The target was an exonuclease domain-containing protein from the fungus Rhizoctonia solani, possibly a single domain of it. The site comprised a helical face with both hydrophobic and charged side chains, together with neighboring strands and loops. The binder was a 113-residue nanobody, numbered sequentially along its chain, as was the target. All structures and effects on binding were computed, not measured.

Target sequence: MHPYSAASTSLIPSKTPLAVPPKYYSPERYRGLSCLAVGAGAGGSVNMLAKVIIVDYWGNAMLDTFVRPTEPVIDYRTAQTKITDEDLDGPQALPFAIVQARVIELISGYIIIGHSLWNDLSVLGIG

Starting nanobody, the initial baseline: DVQLQASGGGSVQAGGSLRLSCVASQNLSRFPDVGWYRQVPGSQRERVALIFKTMIDYAGSVEGRFTISRDNAKNSIYLQMNNLKPEDSAVYYCRAAKERDYWGQGTQVTVSS

Here is the predicted structure of the unmutated complex.
């Protein structure tokens, strides 16, 4: 339980919405999400999910997988992603539907940390 | 925690069959993600087959020849391997996962030509 200090509430002007106090959650409530995408569609301009990593608060991998393409890959973006055709066509790539379902299972009800999460959720088809 | 005990490996001639079993020490039904993996010395462990909830996927090299199944009442995961080839020779490991994964100790499969 994290009680407010009186100082944090007394400094907010009356017309401004009150600042939401920081919540302190136990470490197990946090999970990290990171995705890599390759290019699909005309000119390779459409982002298609190619790799997903989910970690717990301590950095332990809970999911770390390549994703089998659902459309032809036009641009692997290998210079940035280091992803090759062998990664995505290989036996270790998981079908998109299985990846999506597992990601939903792993993030539902948790505080998700990541960079540009809206982009990651978009290529996952979640949000 | 769960402990997984893999068995059923052995030596067989090409074209033969083996059935691997993996018994969990506690309620297997709590794990939506179960699978079989294999490893040749000096290589990374590779996925052979998995069940995630109701979805099943096989590595392309074994599709049509291998069948994964689970029996929650017996706390067991199975891999039926038919039409075995020398390239199927490896140590086979079972896996069960939810938030973290648990692995069996492995069972050796050796296929001679």
């Amino acid at each position: 339980m994290h009680p407010y200090s009186a100082a944090s509430t007394s400094l907010i002007p009356s017309k401004t919405p009150l600042a939401v106090p920081p919540k302190y959650y136990s470490p197990e409530r946090y999970r990290g999400l990171s995705c890599l995408a390759v290019g699909a569609g005309a000119g390779g301009s459409v982002n298609m999910l190619a790799k997903v990593i989910i970690v717990d608060y301590w950095g332990n991998a809970m999911l770390d997988t390549f994703v089998r393409p659902t459309e032809p890959v036009i641009d692997y973006r290998t210079a940035q992603t280091k992803i090759t055709d062998e990664d995505l066509d290989g036996p270790q790539a998981l079908p998109f539907a299985i990846v999506q379902a597992r990601v939903i299972e792993l993030i539902s009800g948790y505080i998700i940390i990541g960079h540009s999460l809206w982009n990651d959720l978009s290529v996952l088809g979640i949000g | 925690d769960v402990q997984l005990q893999a068995s059923g490996g052995g030596s067989v001639q090409a074209g033969g069959s083996l059935r691997l079993s993996c018994v969990a020490s506690q309620n297997l039904s709590r794990f939506p993600d179960v699978g079989w993996y294999r490893q040749v010395p000096g290589s990374q462990r590779e996925r052979v087959a998995l069940i995630f909830k109701t979805m099943i996927d096989y590595a392309g090299s074994v599709e049509g020849r291998f069948t994964i199944s689970r029996d929650n009442a017996k706390n067991s995961i199975y891999l039926q391997m038919n039409n075995l080839k020398p390239e199927d020779s490896a140590v086979y490991y079972c896996r069960a996962a939810k938030e973290r994964d648990y692995w069996g100790q492995g069972t050796q499969v050796t296929v001679s030509s």

The first design combined L50I and F52Y in CDR2. Binder Leu50 had grazed target Leu94 and Ile98, while binder Phe52 had rested against target Ile98, Ala101 and Arg102. Computationally, the variant bound far less favorably than the baseline. No reliable pose emerged, so the contacts could not show whether the β-branched isoleucine or the added hydroxyl was responsible.

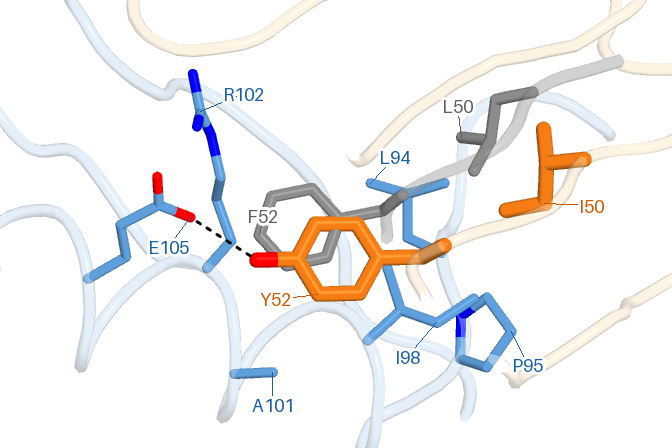
F52Y and L50I near target Leu94, Ile98, Ala101 and Arg102, with old side chains in gray, new ones in orange and target residues in blue. In every panel, a dashed line is a polar contact in that particular model; some don't hold up in repeat predictions, and the text doesn't count them.

D57R in CDR2 was paired with E99L in CDR3. Binder Asp57 had formed a salt bridge with target Arg68 and touched Pro95; binder Glu99 had formed one with target Arg31 and hydrogen-bonded to Tyr110. The pair was predicted to weaken the interaction greatly. The binder could not be placed with confidence, plausibly because both target arginines lost their acidic partners and Arg68 would face a like charge.

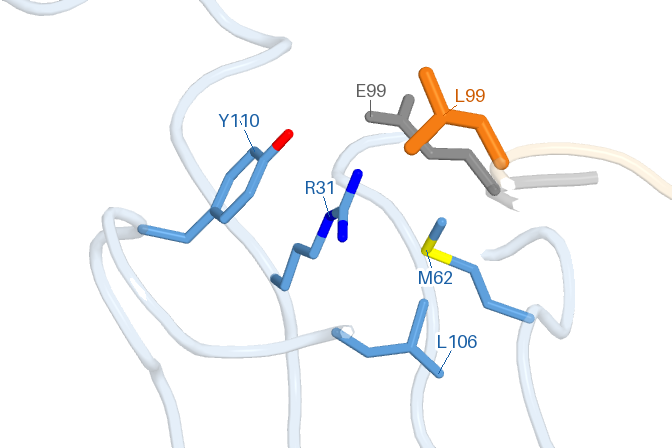
E99L, overlaid on the baseline pose, near target Arg31, Met62 and Tyr110.

The next design carried D33E in CDR1 and R100Y in CDR3. Binder Asp33 had formed a salt bridge with target Arg102, whereas binder Arg100 had no lasting contact. The computed verdict was an improved binder, and it became the baseline. Glu33 kept the bridge and also packed against Arg102, while Tyr100 hydrogen-bonded to target Asp56 and lay against Asp56 and Met62. Binder Leu50 settled onto target Ile98. A phenol supplies both a flat surface and a hydrogen-bond donor, which probably suited this mixed patch, although neither substitution was tested alone.

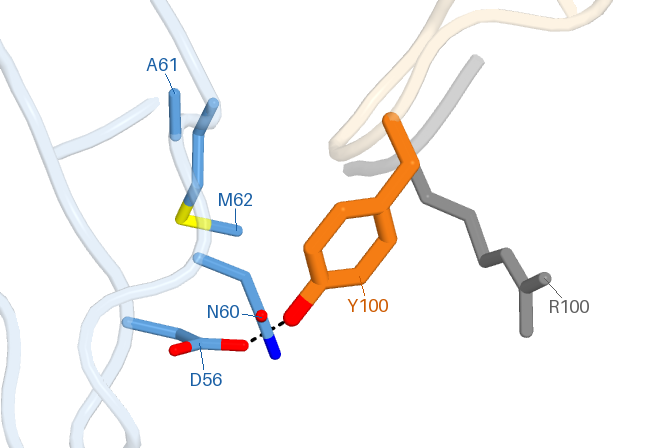
R100Y near target Asp56, Asn60 and Met62.

F52V and D57Y replaced the binder's ring on the target helix and its acid opposite target Arg68. In the model, this variant looked like a worse binder than the baseline. It adopted a different pose, with Val52 against target Leu106 and Tyr57 touching Met62 and Leu106 and hydrogen-bonding to the Met62 backbone. These contacts apparently did not compensate for the original CDR2 arrangement.

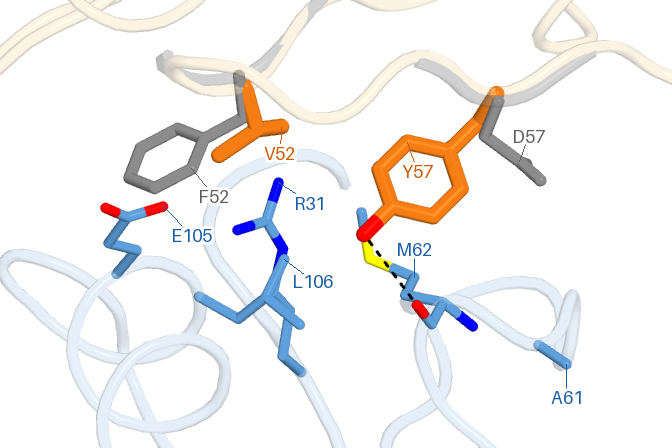
F52V and D57Y near target Met62 and Leu106, with the baseline binder overlaid on the variant's pose.

D57N and Y100F removed the charge that paired with target Arg68 and the hydroxyl available to target Asp56. Together they appeared to compromise predicted binding severely, and no dependable pose was found. Both substitutions nearly preserved shape, suggesting that polar chemistry mattered at one or both positions.

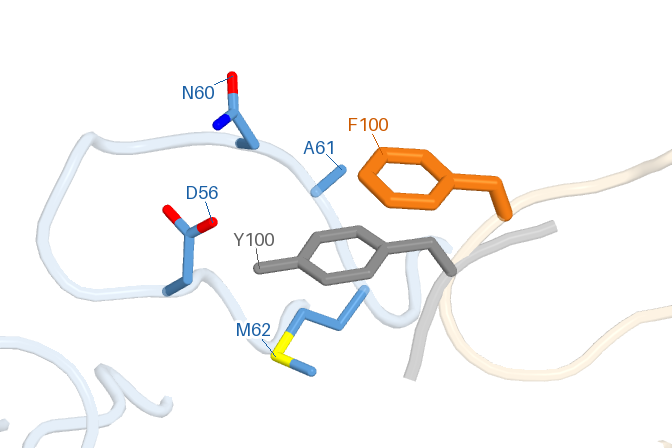
Y100F near target Asp56, Asn60 and Met62.

F52Y was then combined with Y100R, altering the binder's ring on target Ile98, Ala101 and Arg102 and its ring on Asp56 and Met62. Predicted binding was reduced. Tyr52 reproduced the phenylalanine's contacts, but Arg100 found no stable partner, making the loss of Tyr100 the likelier cause. That Tyr52 could fit here also cast suspicion on L50I in the first design, though the backgrounds differed.

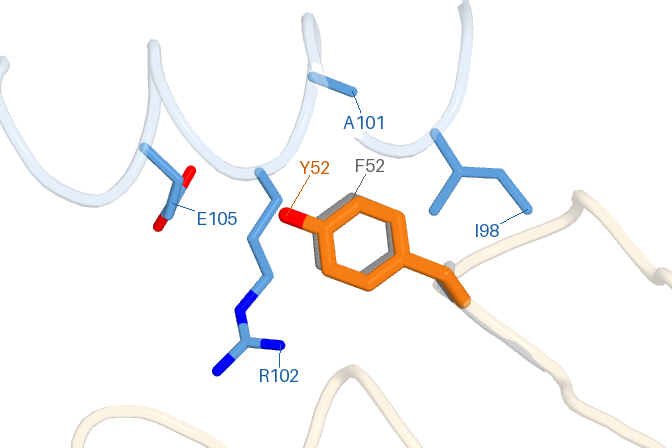
F52Y near target Ile98, Ala101 and Arg102.

Another design joined P32L in CDR1 with L50W. Binder Pro32 had made no persistent target contact, and Leu50 had packed against target Ile98. Computed binding was much less favorable than for the baseline, with no convincing pose. The bulky indole may have crowded the hydrophobic patch, or losing proline may have loosened CDR1.

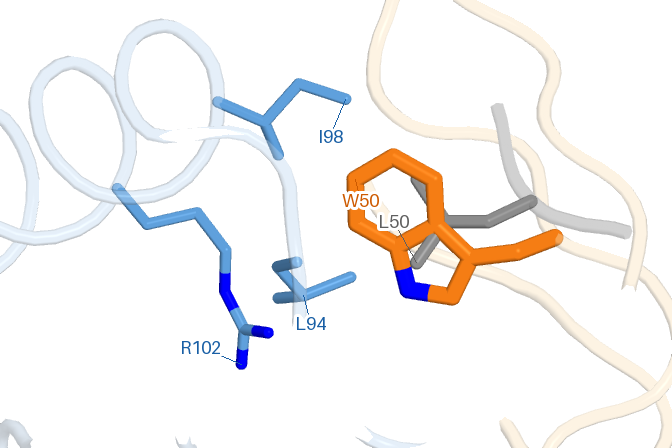
L50W near target Leu94, Ile98 and Arg102.

E99S and Y100R changed adjacent CDR3 residues. In this baseline, binder Glu99 had packed against target Arg31 and Met62, and Tyr100 had engaged Asp56 and Met62. The substitutions weakened the modelled interaction. Ser99 hydrogen-bonded to Arg31, but Arg100 again lacked a steady contact, and binder Phe52 lost touch with target Ile98. CDR3 no longer covered Met62 from these positions, which probably contributed.

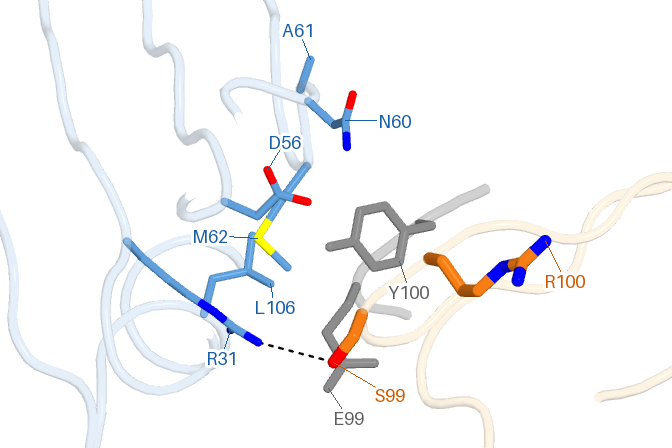
E99S and Y100R near target Arg31, Asp56 and Met62.

P32V and F52D replaced the binder's noncontacting proline and its ring on target Ile98, Ala101 and Arg102. The prediction was a severely impaired binder whose position remained uncertain. Although aspartate could in principle pair with Arg102, it would be a poor cover for the nonpolar Ile98 and Ala101.

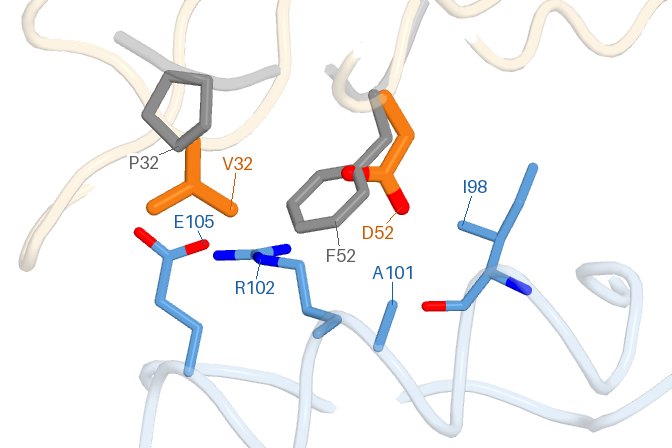
F52D and P32V, overlaid on the baseline pose, with target Ile98, Ala101 and Arg102.

P32T and F52N placed neutral polar residues at the same two positions. This variant looked far worse than the baseline in the model and also lacked a reliable pose. An added negative charge was therefore not needed for such a loss; removal of the ring, the proline or both could account for the two results.

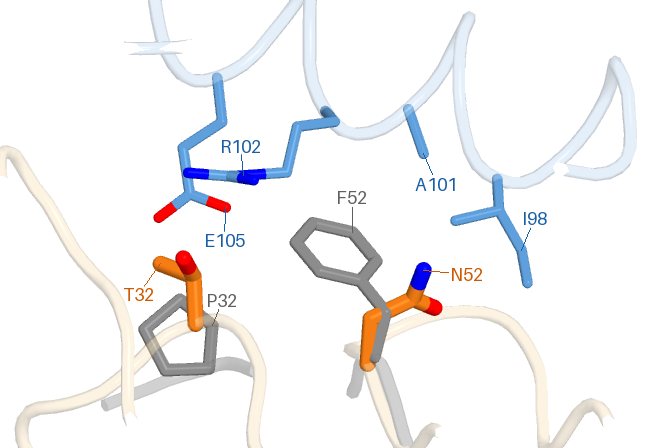
F52N and P32T, overlaid on the baseline pose, with target Ile98, Ala101 and Arg102.

F52L was paired with R95H in CDR3. Binder Phe52 had lain on the target helix, and binder Arg95 had sat close to the like charge of target Arg102. The pair appeared to compromise computed binding heavily, leaving no trustworthy pose. Any relief of repulsion was evidently insufficient. Leucine may have been a poor replacement for a flat ring, or Arg95 may have supported the binder's own loop.

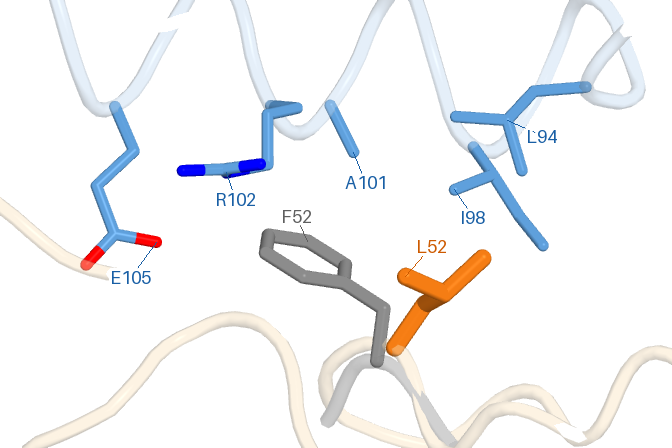
F52L, overlaid on the baseline pose, near target Ile98, Ala101 and Arg102.

The next design introduced K98R and E99D in CDR3. Binder Lys98 had hydrogen-bonded through its backbone to target Arg102, and Glu99 had packed against target Arg31 and Met62. Predicted binding improved, and this design became the baseline. Arg98 preserved the backbone bond, while Asp99 formed a salt bridge with Arg31 and still touched Met62. Binder Phe52 lost its contact with target Ile98. The shorter acid may have positioned its carboxylate better, though a contribution from Arg98 could not be excluded.

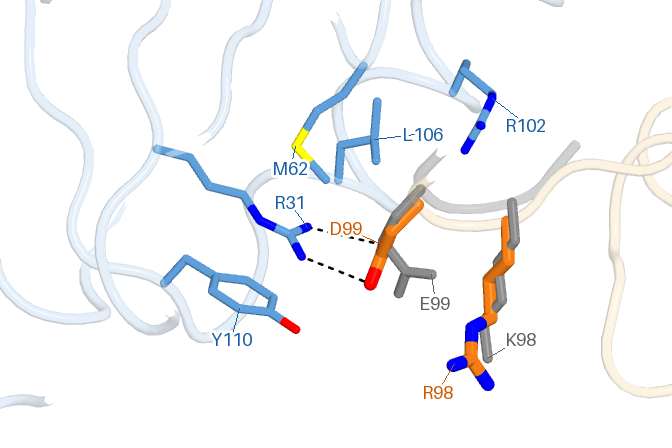
E99D and K98R near target Arg31, Met62 and Arg102.

E33D and D99N altered the binder's acids that formed salt bridges with target Arg102 and Arg31, respectively. Computationally, the variant bound less favorably than the baseline. Asp33 retained its bridge, and Asn99 still touched Met62 but offered Arg31 only a hydrogen bond. In the binder framework, Arg47 lost its contacts with target Gln92, and Arg45 made a backbone hydrogen bond there instead. The missing charge at position 99 was a likely cause, alongside this shift.

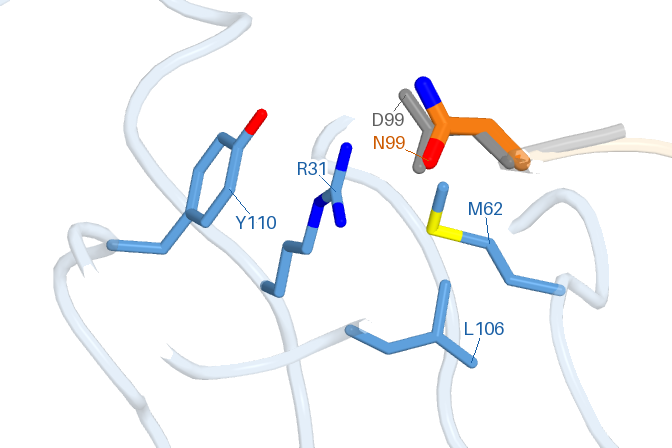
D99N near target Arg31, Met62 and Tyr110.

F52H and Y100K replaced the binder's rings on target Ala101 and Arg102 and on Asp56 and Met62. They were predicted to weaken the interaction sharply, and the model did not settle on a pose. Histidine is smaller and more polar than phenylalanine, and lysine, despite a charge complementary to Asp56, presumably could not reproduce the tyrosine's packing.

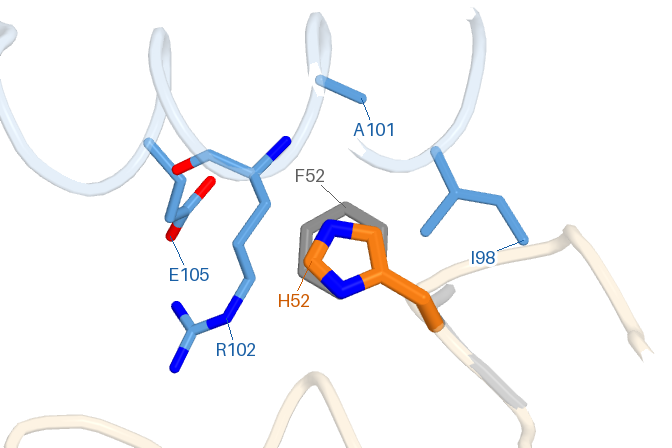
F52H, overlaid on the baseline pose, near target Ala101, Arg102 and Glu105.

K53R in CDR2 was combined with Y100V. Binder Lys53 had formed a salt bridge with target Glu105, and Tyr100 had engaged target Asp56 and Met62. The computed verdict was an impaired binder. Arg53 maintained the bridge and binder Phe52 gained contact with Glu105, but Val100 made no consistent contact. Valine's short reach and lack of a hydroxyl offered the simplest explanation.

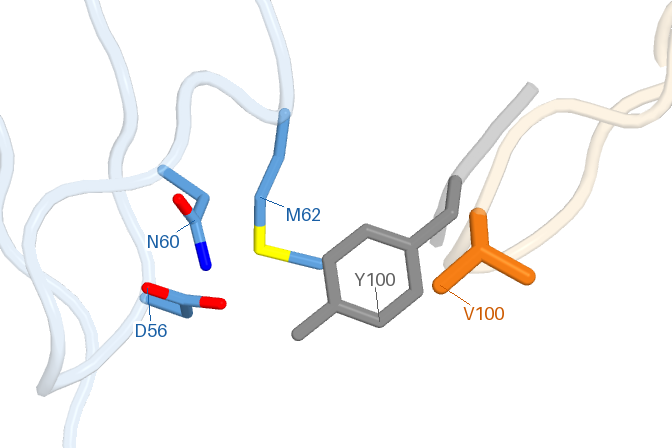
Y100V near target Asp56, Asn60 and Met62.

F52R and Y100W put larger side chains in place of the binder's rings on target Ala101 and Arg102 and on Asp56 and Met62. The modelled variant looked like a much worse binder than the baseline and had no well-defined pose. Arg52 would have brought a positive charge beside target Arg102, and tryptophan may not have matched the tyrosine's hydrogen-bond geometry.

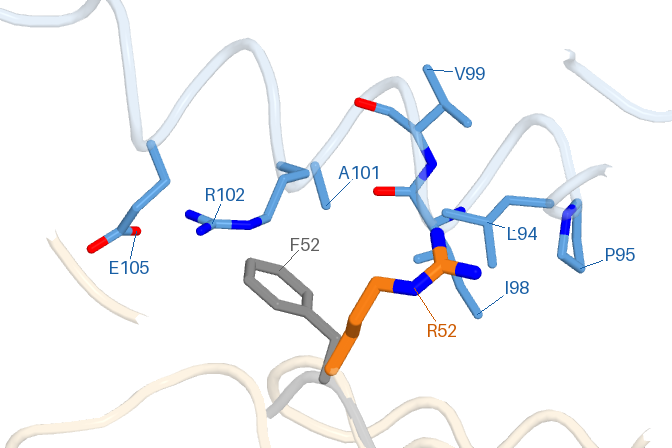
F52R, overlaid on the baseline pose, near target Ala101, Arg102 and Glu105.

K53Y and D99Y replaced the binder residues that formed salt bridges with target Glu105 and Arg31. These substitutions appeared to compromise predicted binding greatly, and no reliable placement was obtained. Bulky neutral rings probably could not stand in for the charge pairs.

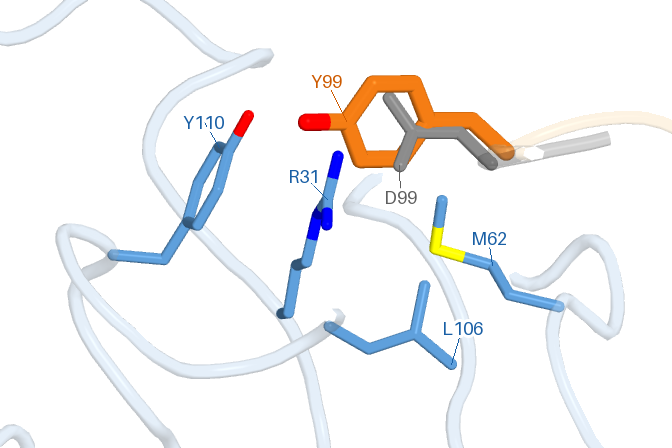
D99Y, overlaid on the baseline pose, near target Arg31, Met62 and Tyr110.

The best design overall carried D33E, K98R, E99D and R100Y. It was predicted to bind far better than the starting nanobody, although confidence in its interface was only moderate.

Its sequence was: DVQLQASGGGSVQAGGSLRLSCVASQNLSRFPEVGWYRQVPGSQRERVALIFKTMIDYAGSVEGRFTISRDNAKNSIYLQMNNLKPEDSAVYYCRAARDYDYWGQGTQVTVSS

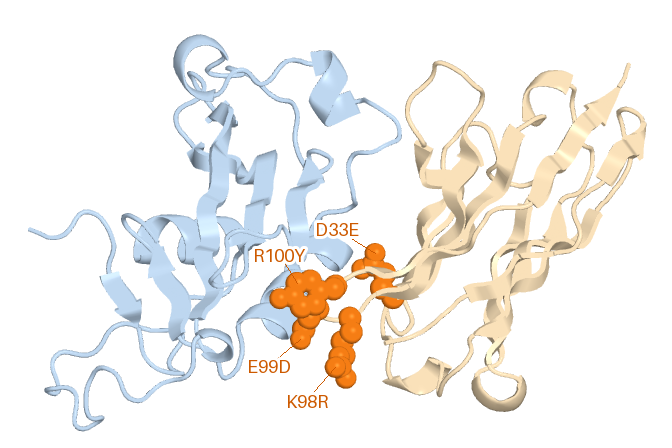
The whole final complex, with the target in pale blue, the binder in pale orange and the side chains differing from the start as orange spheres.

Overall, the predictions favored a binder that covered the target's hydrophobic helical patch and matched the charges around it. Binder Leu50 and Met55 covered target Ile98, Met55 also reached Ala97, and Phe52 lay on Ala101 and Arg102. Acids at binder positions 33, 57 and 99 met target Arg102, Arg68 and Arg31, with aspartate preferred at 99, and a base at 53 met Glu105. Binder Tyr100 combined a hydrogen bond to target Asp56 with packing on Met62. Framework Arg47 held target Gln92 and Leu94, and the backbone of binder Arg98 bonded to Arg102.

Because substitutions came in pairs, individual preferences remained inferences. The predictions argued against removing the charges at binder positions 53, 57 and 99, replacing Tyr100, branching or enlarging Leu50, or changing Pro32 or Arg95. At position 52, only phenylalanine and tyrosine were seen to maintain the packing on Ala101 and Arg102, so smaller, aliphatic or charged side chains appeared best avoided there.